Designing a minibinder against a Rap1a immunity protein domain

The target was a Rap1a immunity protein domain-containing protein from an unclassified Phenylobacterium.

Target sequence: MNWLLLLSLVTAVPPPPPGVQGFVSAEDLTALCEPQDDSSALCLGYLVGALDQLLARQARRPAARHTLCLPKGLTAEMMRASVMDRVARNPTRRPQSAAEAVRQALEAEYPCTAGGAPLAR

Starting binder sequence: DDLSDDEKKFIKKGLKKMKKGLKKLLKQVKKSNINDDEYPIMTKKEAIKALKSHIKYLDKAEKNGVSLKEFRKLPHYFGMGKGYFENLLKKS

In silico complex, binder last:
Amino acid sequence: MNWLLLLSLVTAVPPPPPGVQGFVSAEDLTALCEPQDDSSALCLGYLVGALDQLLARQARRPAARHTLCLPKGLTAEMMRASVMDRVARNPTRRPQSAAEAVRQALEAEYPCTAGGAPLAR
Amino acid sequence: DDLSDDEKKFIKKGLKKMKKGLKKLLKQVKKSNINDDEYPIMTKKEAIKALKSHIKYLDKAEKNGVSLKEFRKLPHYFGMGKGYFENLLKKS
């Protein structure tokens, strides 16, 4: 816990508490990504957007520090399956936010070598 | 459900703006010569389907109303549909 959170409570409309998952929780994402008509398209939009942010943030680091190395031919369905499998496996310890759930799932499934290249499959 | 009249008006206007933007993107994607071999995650057909589904979701939200919390989530559901498609169209 740090002093910035306490100062925020004093000055104005309080910000969200620390550790809050942002606007989309992992539970929101699960409901969106289960097979349904319109929500499956929303699931796809979220996943690709979250991936885009992960890649943008990683690009600011040297390749040797990259943690996510995507295979050629990655599909949105592969990402959906990876995220849903991870969320299902760890129900009591899963991340609270959708963005963190996506990050953890993709980094676990598609890690880099020490030099920043994809692991051999 | 405890939204003021001003908040309800703000949300309704925001939903209409989002829908109008997505309809414009849908027209642009339909006219584009997107090369699906350069689309590692989403084909042109999948992009069109996603945009149509997002527009349908916004139509339902306009009709049924949404909370301020749900309204704030919507841009995150459409993030790839707007930003990603714009980047991809620049490549094609």

All structures and outcomes here were computed, with each design judged at its predicted interface, and none was measured.

The first round changed the binder's proline 40 to alanine and tyrosine 57 to lysine. Against the starting design, predicted binding was weaker. Pro40 lay in a loop and Tyr57 in the second helix, but neither version of the binder had a reliable placement on the target, so contacts could not explain the decline.

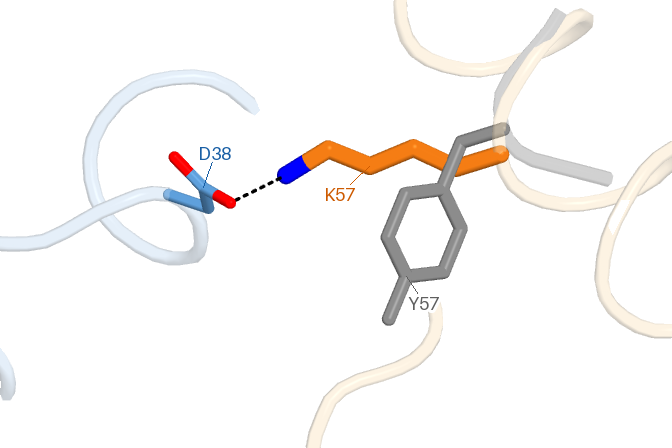
Tyrosine 57 to lysine near target Asp38, with the old binder overlaid on the new pose, the old side chain gray, the new one orange and target residues blue. Throughout, dashed lines are the polar contacts of just the one model drawn; the text goes by what most predictions agree on, which may be fewer bonds.

The second round changed methionine 42 to tyrosine and tyrosine 57 to methionine. In silico, affinity declined relative to the starting design. The changes put an aromatic ring into the loop and took one from the second helix, again without yielding a trustworthy complex.

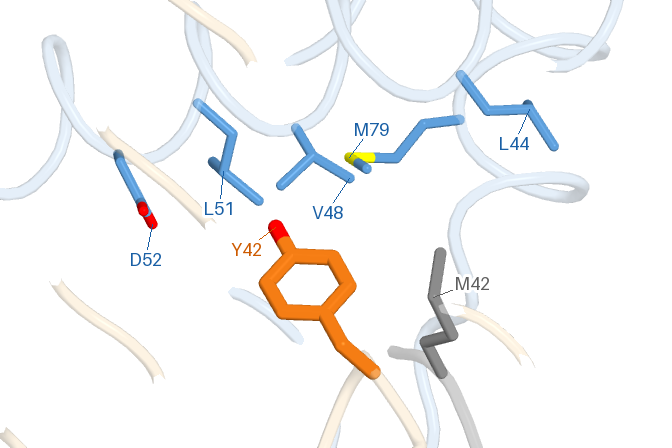
Methionine 42 to tyrosine, with target Leu44, Val48, Leu51, Asp52 and Met79.

The third round changed lysine 56 to asparagine, lysine 60 to glutamate, lysine 73 to arginine and histidine 76 to asparagine. The binder was now predicted to bind the target less readily. Its second and third helices together had become less positively charged, but its position remained uncertain and no cause could be assigned. The starting sequence was still the best design so far.

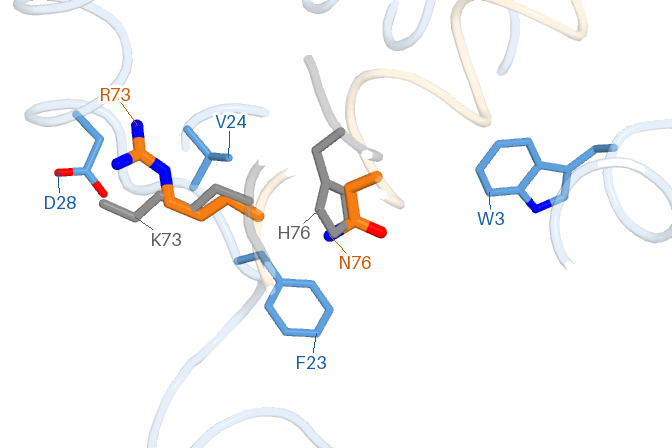
Lysine 73 to arginine and histidine 76 to asparagine near target Phe23, Val24 and Asp28, with the old binder overlaid on the new pose.

The fourth round changed phenylalanine 10 to tyrosine and glycine 81 to threonine. Compared with the best design so far, predicted binding was stronger, and a credible pose emerged. Thr81, in the binder's third helix, rested against target Gly45, while Tyr10, in the first helix, made no lasting contact. A glycine leaves room on the face of a helix, and threonine may have filled that space on the target, although the two changes were not tested apart. Both were carried forward.

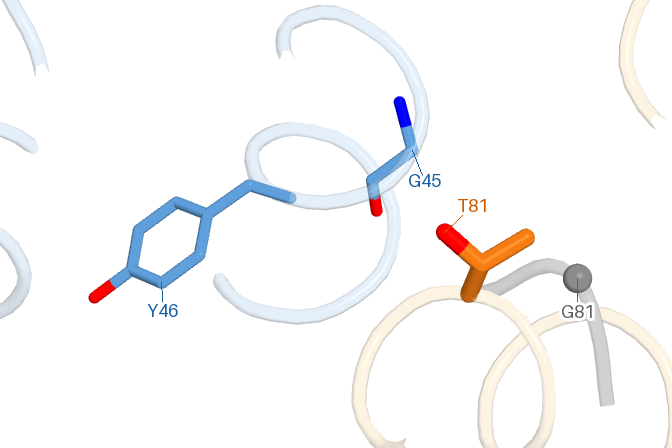
Glycine 81 to threonine, with target Gly45 and Tyr46.

The fifth round changed lysine 56 to glutamate, lysine 60 to serine, leucine 74 to arginine and threonine 81 to serine. Computed affinity fell sharply relative to the best design so far, and the pose became unreliable. Of the replaced residues, only Thr81 had touched the target consistently. Serine lacks its methyl group and may have covered target Gly45 less well, but the altered charges could also have contributed.

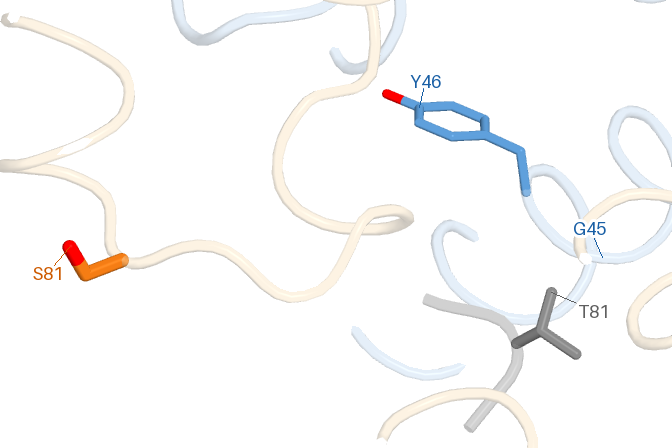
Threonine 81 to serine near target Gly45 and Tyr46, with the variant overlaid on the earlier pose.

The sixth round changed proline 40 to alanine and tyrosine 84 to asparagine. The binder was now expected to bind much less readily, and it lost its defined position. Pro40 had only grazed target Leu74, whereas Tyr84, in the third helix, had lain against target Val48 and Asp52. Tyrosine suits such a boundary between nonpolar and charged surface, and the shorter asparagine probably could not span it. A more flexible loop without Pro40 was another possible cause.

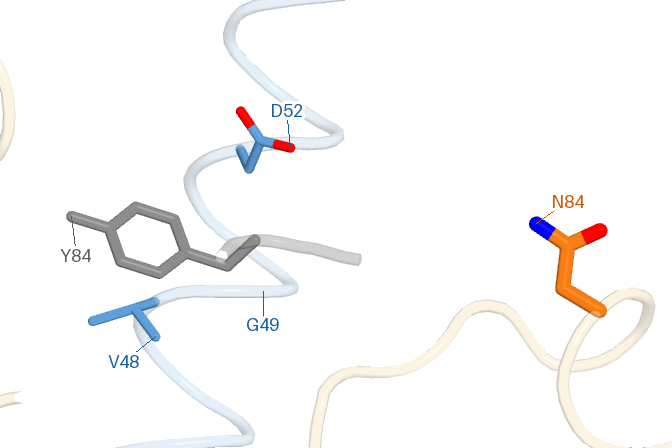
Tyrosine 84 to asparagine near target Val48, Gly49 and Asp52, with the variant overlaid on the earlier pose.

The seventh round changed histidine 54 to tyrosine, lysine 60 to glutamate, leucine 74 to lysine and threonine 81 to serine. Against the best design so far, predicted binding was far weaker, with no dependable pose. His54, in the second helix, had sat against target Ala41 and Leu42, where tyrosine may have been too long. However, this round shared serine at 81 and the loss of Lys60 and Leu74 with the fifth, so position 54 could not be singled out.

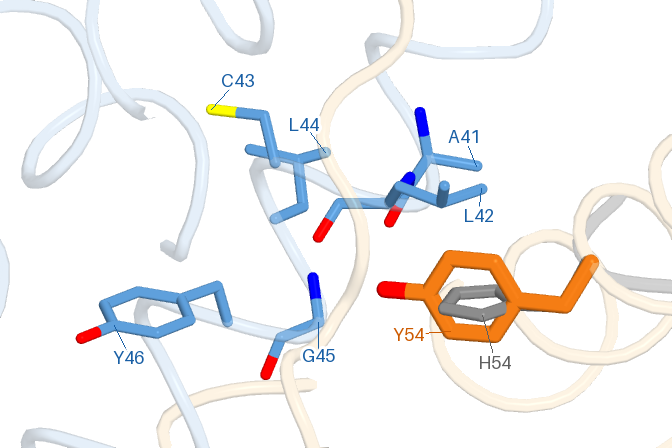
Histidine 54 to tyrosine near target Ala41, Leu42 and Gly45, with the variant overlaid on the earlier pose.

The eighth round changed serine 53 to alanine and tyrosine 57 to isoleucine. In silico, affinity was on par with the best design so far. Ser53 had brushed target Ala41, and alanine brushed both Ala41 and Asp38. Ile57 kept tyrosine's contact with target Leu42 and added Asp38, suggesting that a branched hydrophobic side chain could stand in for the ring. Elsewhere, binder Lys56 formed a salt bridge with Asp38 and binder Tyr77 reached Leu42. These extra contacts brought no net gain, and the changes were not kept.

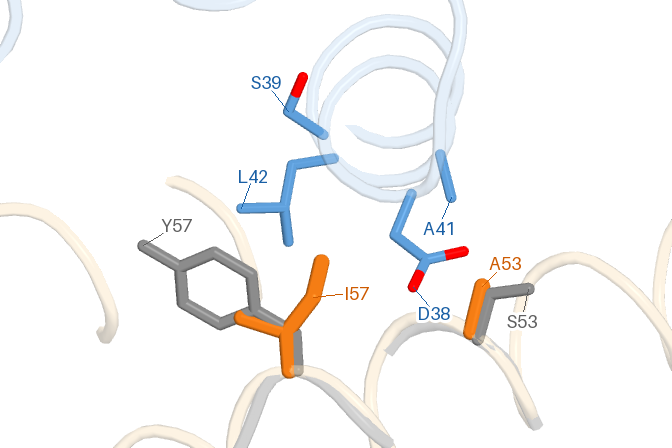
Tyrosine 57 to isoleucine and serine 53 to alanine near target Asp38, Ser39, Ala41 and Leu42, with the old binder overlaid on the new pose.

The ninth round changed lysine 56 to valine and tyrosine 77 to glycine. The binder was now predicted to bind far less readily and could no longer be placed with confidence. Lys56 had made no stable contact in the best design so far, but Tyr77 had covered target Val24 and Leu32. Glycine offers no side chain to that hydrophobic patch and tends to loosen a helix, making it the likelier cause.

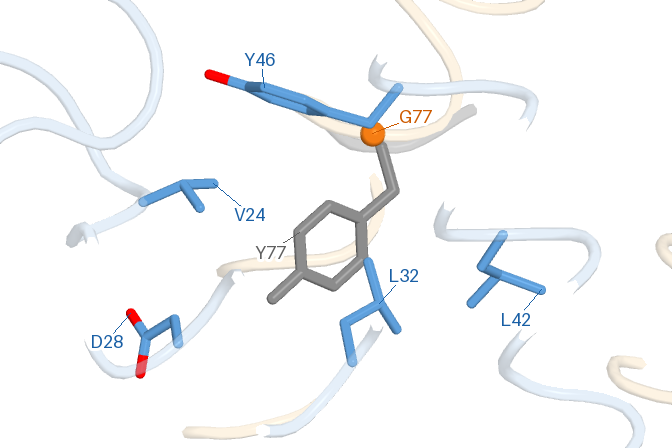
Tyrosine 77 to glycine near target Val24, Leu32, Leu42 and Tyr46, with the variant overlaid on the earlier pose.

The tenth round changed histidine 76 to asparagine, phenylalanine 78 to valine, methionine 80 to alanine and tyrosine 84 to tryptophan. Compared with the best design so far, modelled binding was much weaker, and the pose was again uncertain. All these third-helix residues had touched the target: His76 at Val24, Phe78 at Leu42, Met80 at Tyr46, Gly49, Ala50 and Gln53, and Tyr84 at Val48 and Asp52. Shrinking three side chains while enlarging the fourth probably spoiled the fit of the whole helix face.

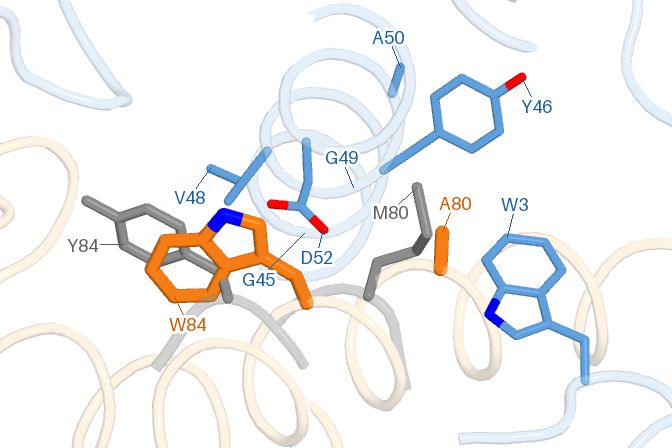
Methionine 80 to alanine and tyrosine 84 to tryptophan, with target Tyr46, Val48, Gly49, Ala50 and Asp52.

The eleventh round changed isoleucine 41 to proline, serine 53 to asparagine, histidine 54 to phenylalanine and methionine 80 to tyrosine. Computed affinity improved greatly over the best design so far, and the binder shifted on the target. In the loop, Ile41 had touched target Leu51, Leu74 and Ala76, with a backbone hydrogen bond to Ala76. Pro41 instead nestled among Val48, Leu74, Thr75, Ala76 and Met79. Its compact ring may have both fitted this largely nonpolar pocket and stiffened the loop.

Asn53 only skimmed target Ala41, as serine had. Phe54 let go of Ala41 but stayed on Leu42, a natural partner for a nonpolar ring. Tyr80 gave up Gln53 but kept Tyr46, Gly49 and Ala50, where the small target residues leave room for a flat side chain. Binder Tyr77 also gained Leu42 and Tyr46, while Phe78 left Leu42. The improvement belonged to the four changes as a set, and all were carried forward.

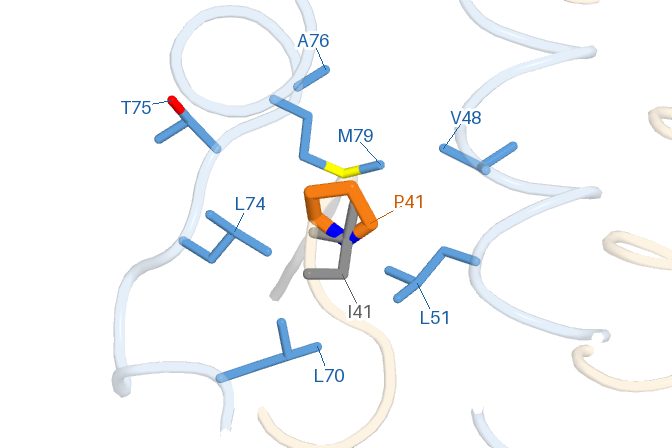
Isoleucine 41 to proline, with target Val48, Leu51, Leu74, Thr75, Ala76 and Met79.

The twelfth round changed proline 41 to asparagine and phenylalanine 71 to methionine. The binder was now expected to bind much less readily, and no convincing pose remained. A polar, more flexible asparagine was plausibly a poor match for the pocket that Pro41 had filled. Phe71 had no regular contact with the target, though replacing it might have disturbed the binder's own fold.

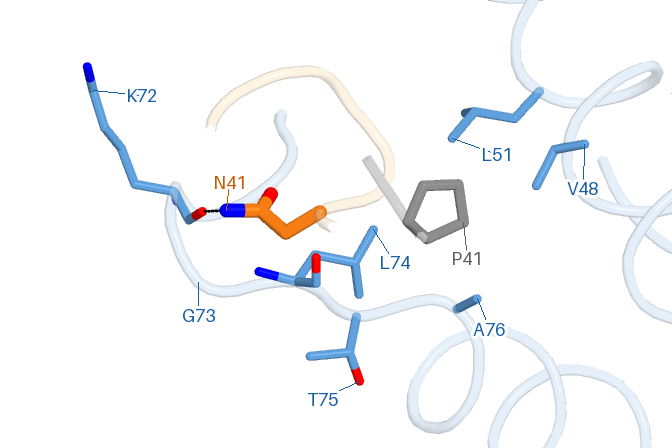
Proline 41 to asparagine, with target Val48, Leu51, Leu74, Thr75 and Ala76.

The thirteenth round changed tyrosine 10 to leucine, proline 41 to valine, histidine 76 to lysine and tyrosine 80 to methionine. Against the best design so far, predicted binding was weaker, and the pose moved. Val41 held most of the pocket but lost target Ala76. His76 had touched target Pro16, Gly22 and Val24 and hydrogen-bonded to the Gly22 backbone, whereas lysine lay against Val24 and Tyr46 without that bond. Met80 regained Gln53, and position 10 still made no steady contact. The losses at 41 and 76 offered a reasonable, though unproven, explanation.

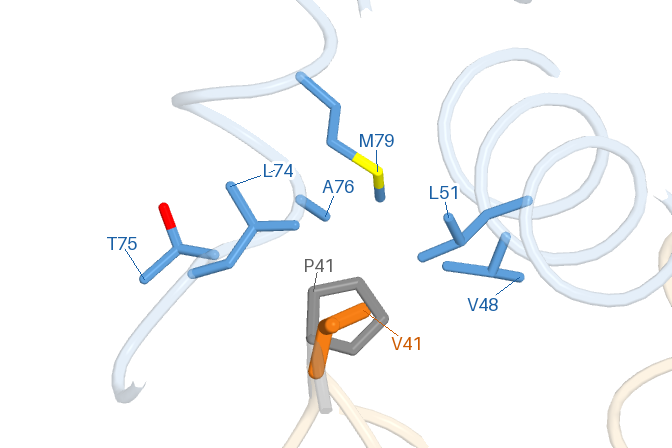
Proline 41 to valine, with target Val48, Leu51, Leu74, Thr75, Ala76 and Met79.

The fourteenth round changed phenylalanine 54 to tyrosine and arginine 72 to serine. In silico, affinity dropped steeply relative to the best design so far, and the binder was repositioned. Tyr54 kept target Leu42 and added Ala41, while Ser72, in the third helix, lost arginine's faint contact with target Gln21 and Gly22. These small differences did not account for so large a drop. Tyrosine at 54 had also appeared in the seventh round, so its hydroxyl may have been awkward to bury here, but it was never tested alone.

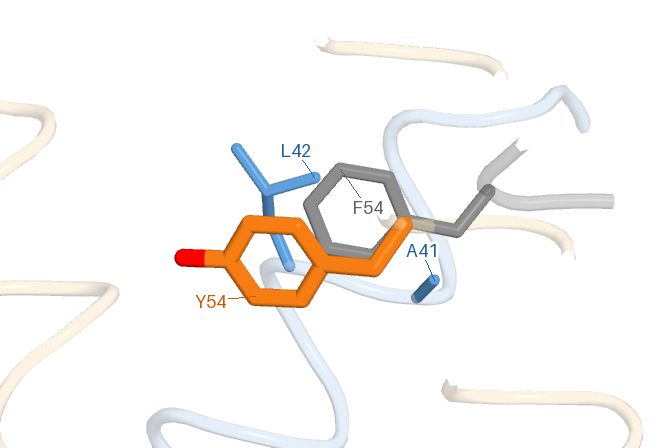
Phenylalanine 54 to tyrosine, with target Ala41 and Leu42.

The fifteenth round changed tyrosine 10 to asparagine and asparagine 87 to phenylalanine. The binder was now predicted to bind far less readily, with no reliable placement. Asn87, in the third helix, had hydrogen-bonded to target Asp52, which a phenylalanine side chain cannot do. Tyr10 had no persistent target contact, but a small polar replacement could have weakened the binder's internal packing.

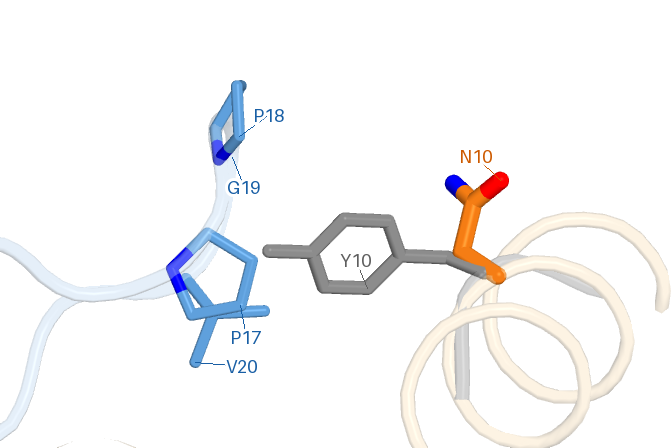
Tyrosine 10 to asparagine near target Pro17, Pro18, Gly19 and Val20, with the variant overlaid on the earlier pose.

The sixteenth round changed lysine 17 to glutamate and alanine 50 to leucine. Compared with the best design so far, predicted binding was stronger, and the pose shifted. Ala50, in the second helix, had scarcely reached target Ala41 and Leu44, whereas leucine settled against both and against Gly45. The larger hydrophobic side chain probably filled a gap. Position 17, in the first helix, had no steady contact before or after, although an indirect effect of reversing its charge remained possible. Both changes were kept.

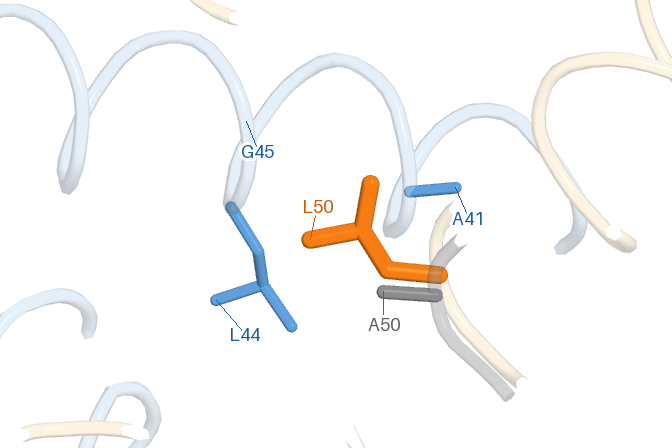
Alanine 50 to leucine, with target Ala41, Leu44 and Gly45.

That design was the best overall, with a confidently modelled interface and far stronger predicted binding than the start. It combined the changes from the fourth, eleventh and sixteenth rounds.

Final binder sequence: DDLSDDEKKYIKKGLKEMKKGLKKLLKQVKKSNINDDEYPPMTKKEAIKLLKNFIKYLDKAEKNGVSLKEFRKLPHYFGYTKGYFENLLKKS

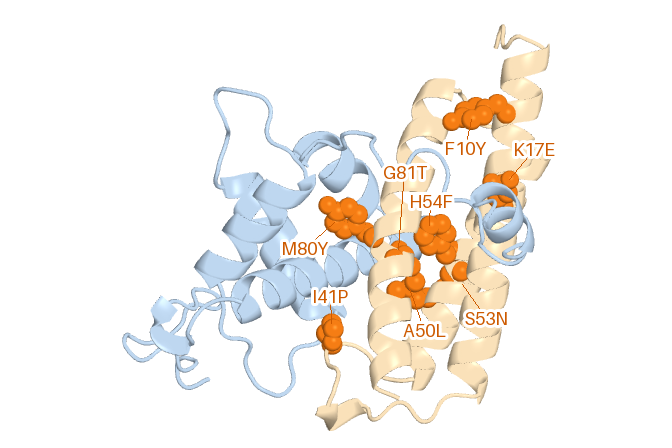
The final complex, with the target pale blue, the binder pale orange and side chains that differ from the start as orange spheres.

The predictions favored close, mostly hydrophobic coverage of the target helix running through Ala41, Leu42, Gly45, Tyr46, Val48 and Gly49. On the binder, that meant leucine at 50, phenylalanine at 54 and threonine at 81, with tyrosines at 77, 80 and 84 presenting broad rings to the surface. Tyr57 also covered Leu42, and isoleucine appeared tolerable there. In the loop, they favored a compact nonpolar residue at 41, with proline in the best designs. In the final model, Pro41 filled the pocket between target Val48 and Met79 and made a backbone hydrogen bond with Ala76, while binder Met42 also touched Val48.

Around that core, the favored design supplied polar partners. Binder His76 hydrogen-bonded to the backbone of target Val20 and Gly22, Asn87 hydrogen-bonded to Asp52, and Lys60 and Lys73 formed salt bridges with Asp38 and Asp28 respectively. The predictions argued against shrinking the third helix's contact residues, putting a polar side chain at 41 or tyrosine at 54, and removing these polar partners. Since every round combined changes, the evidence for any single position remained an inference.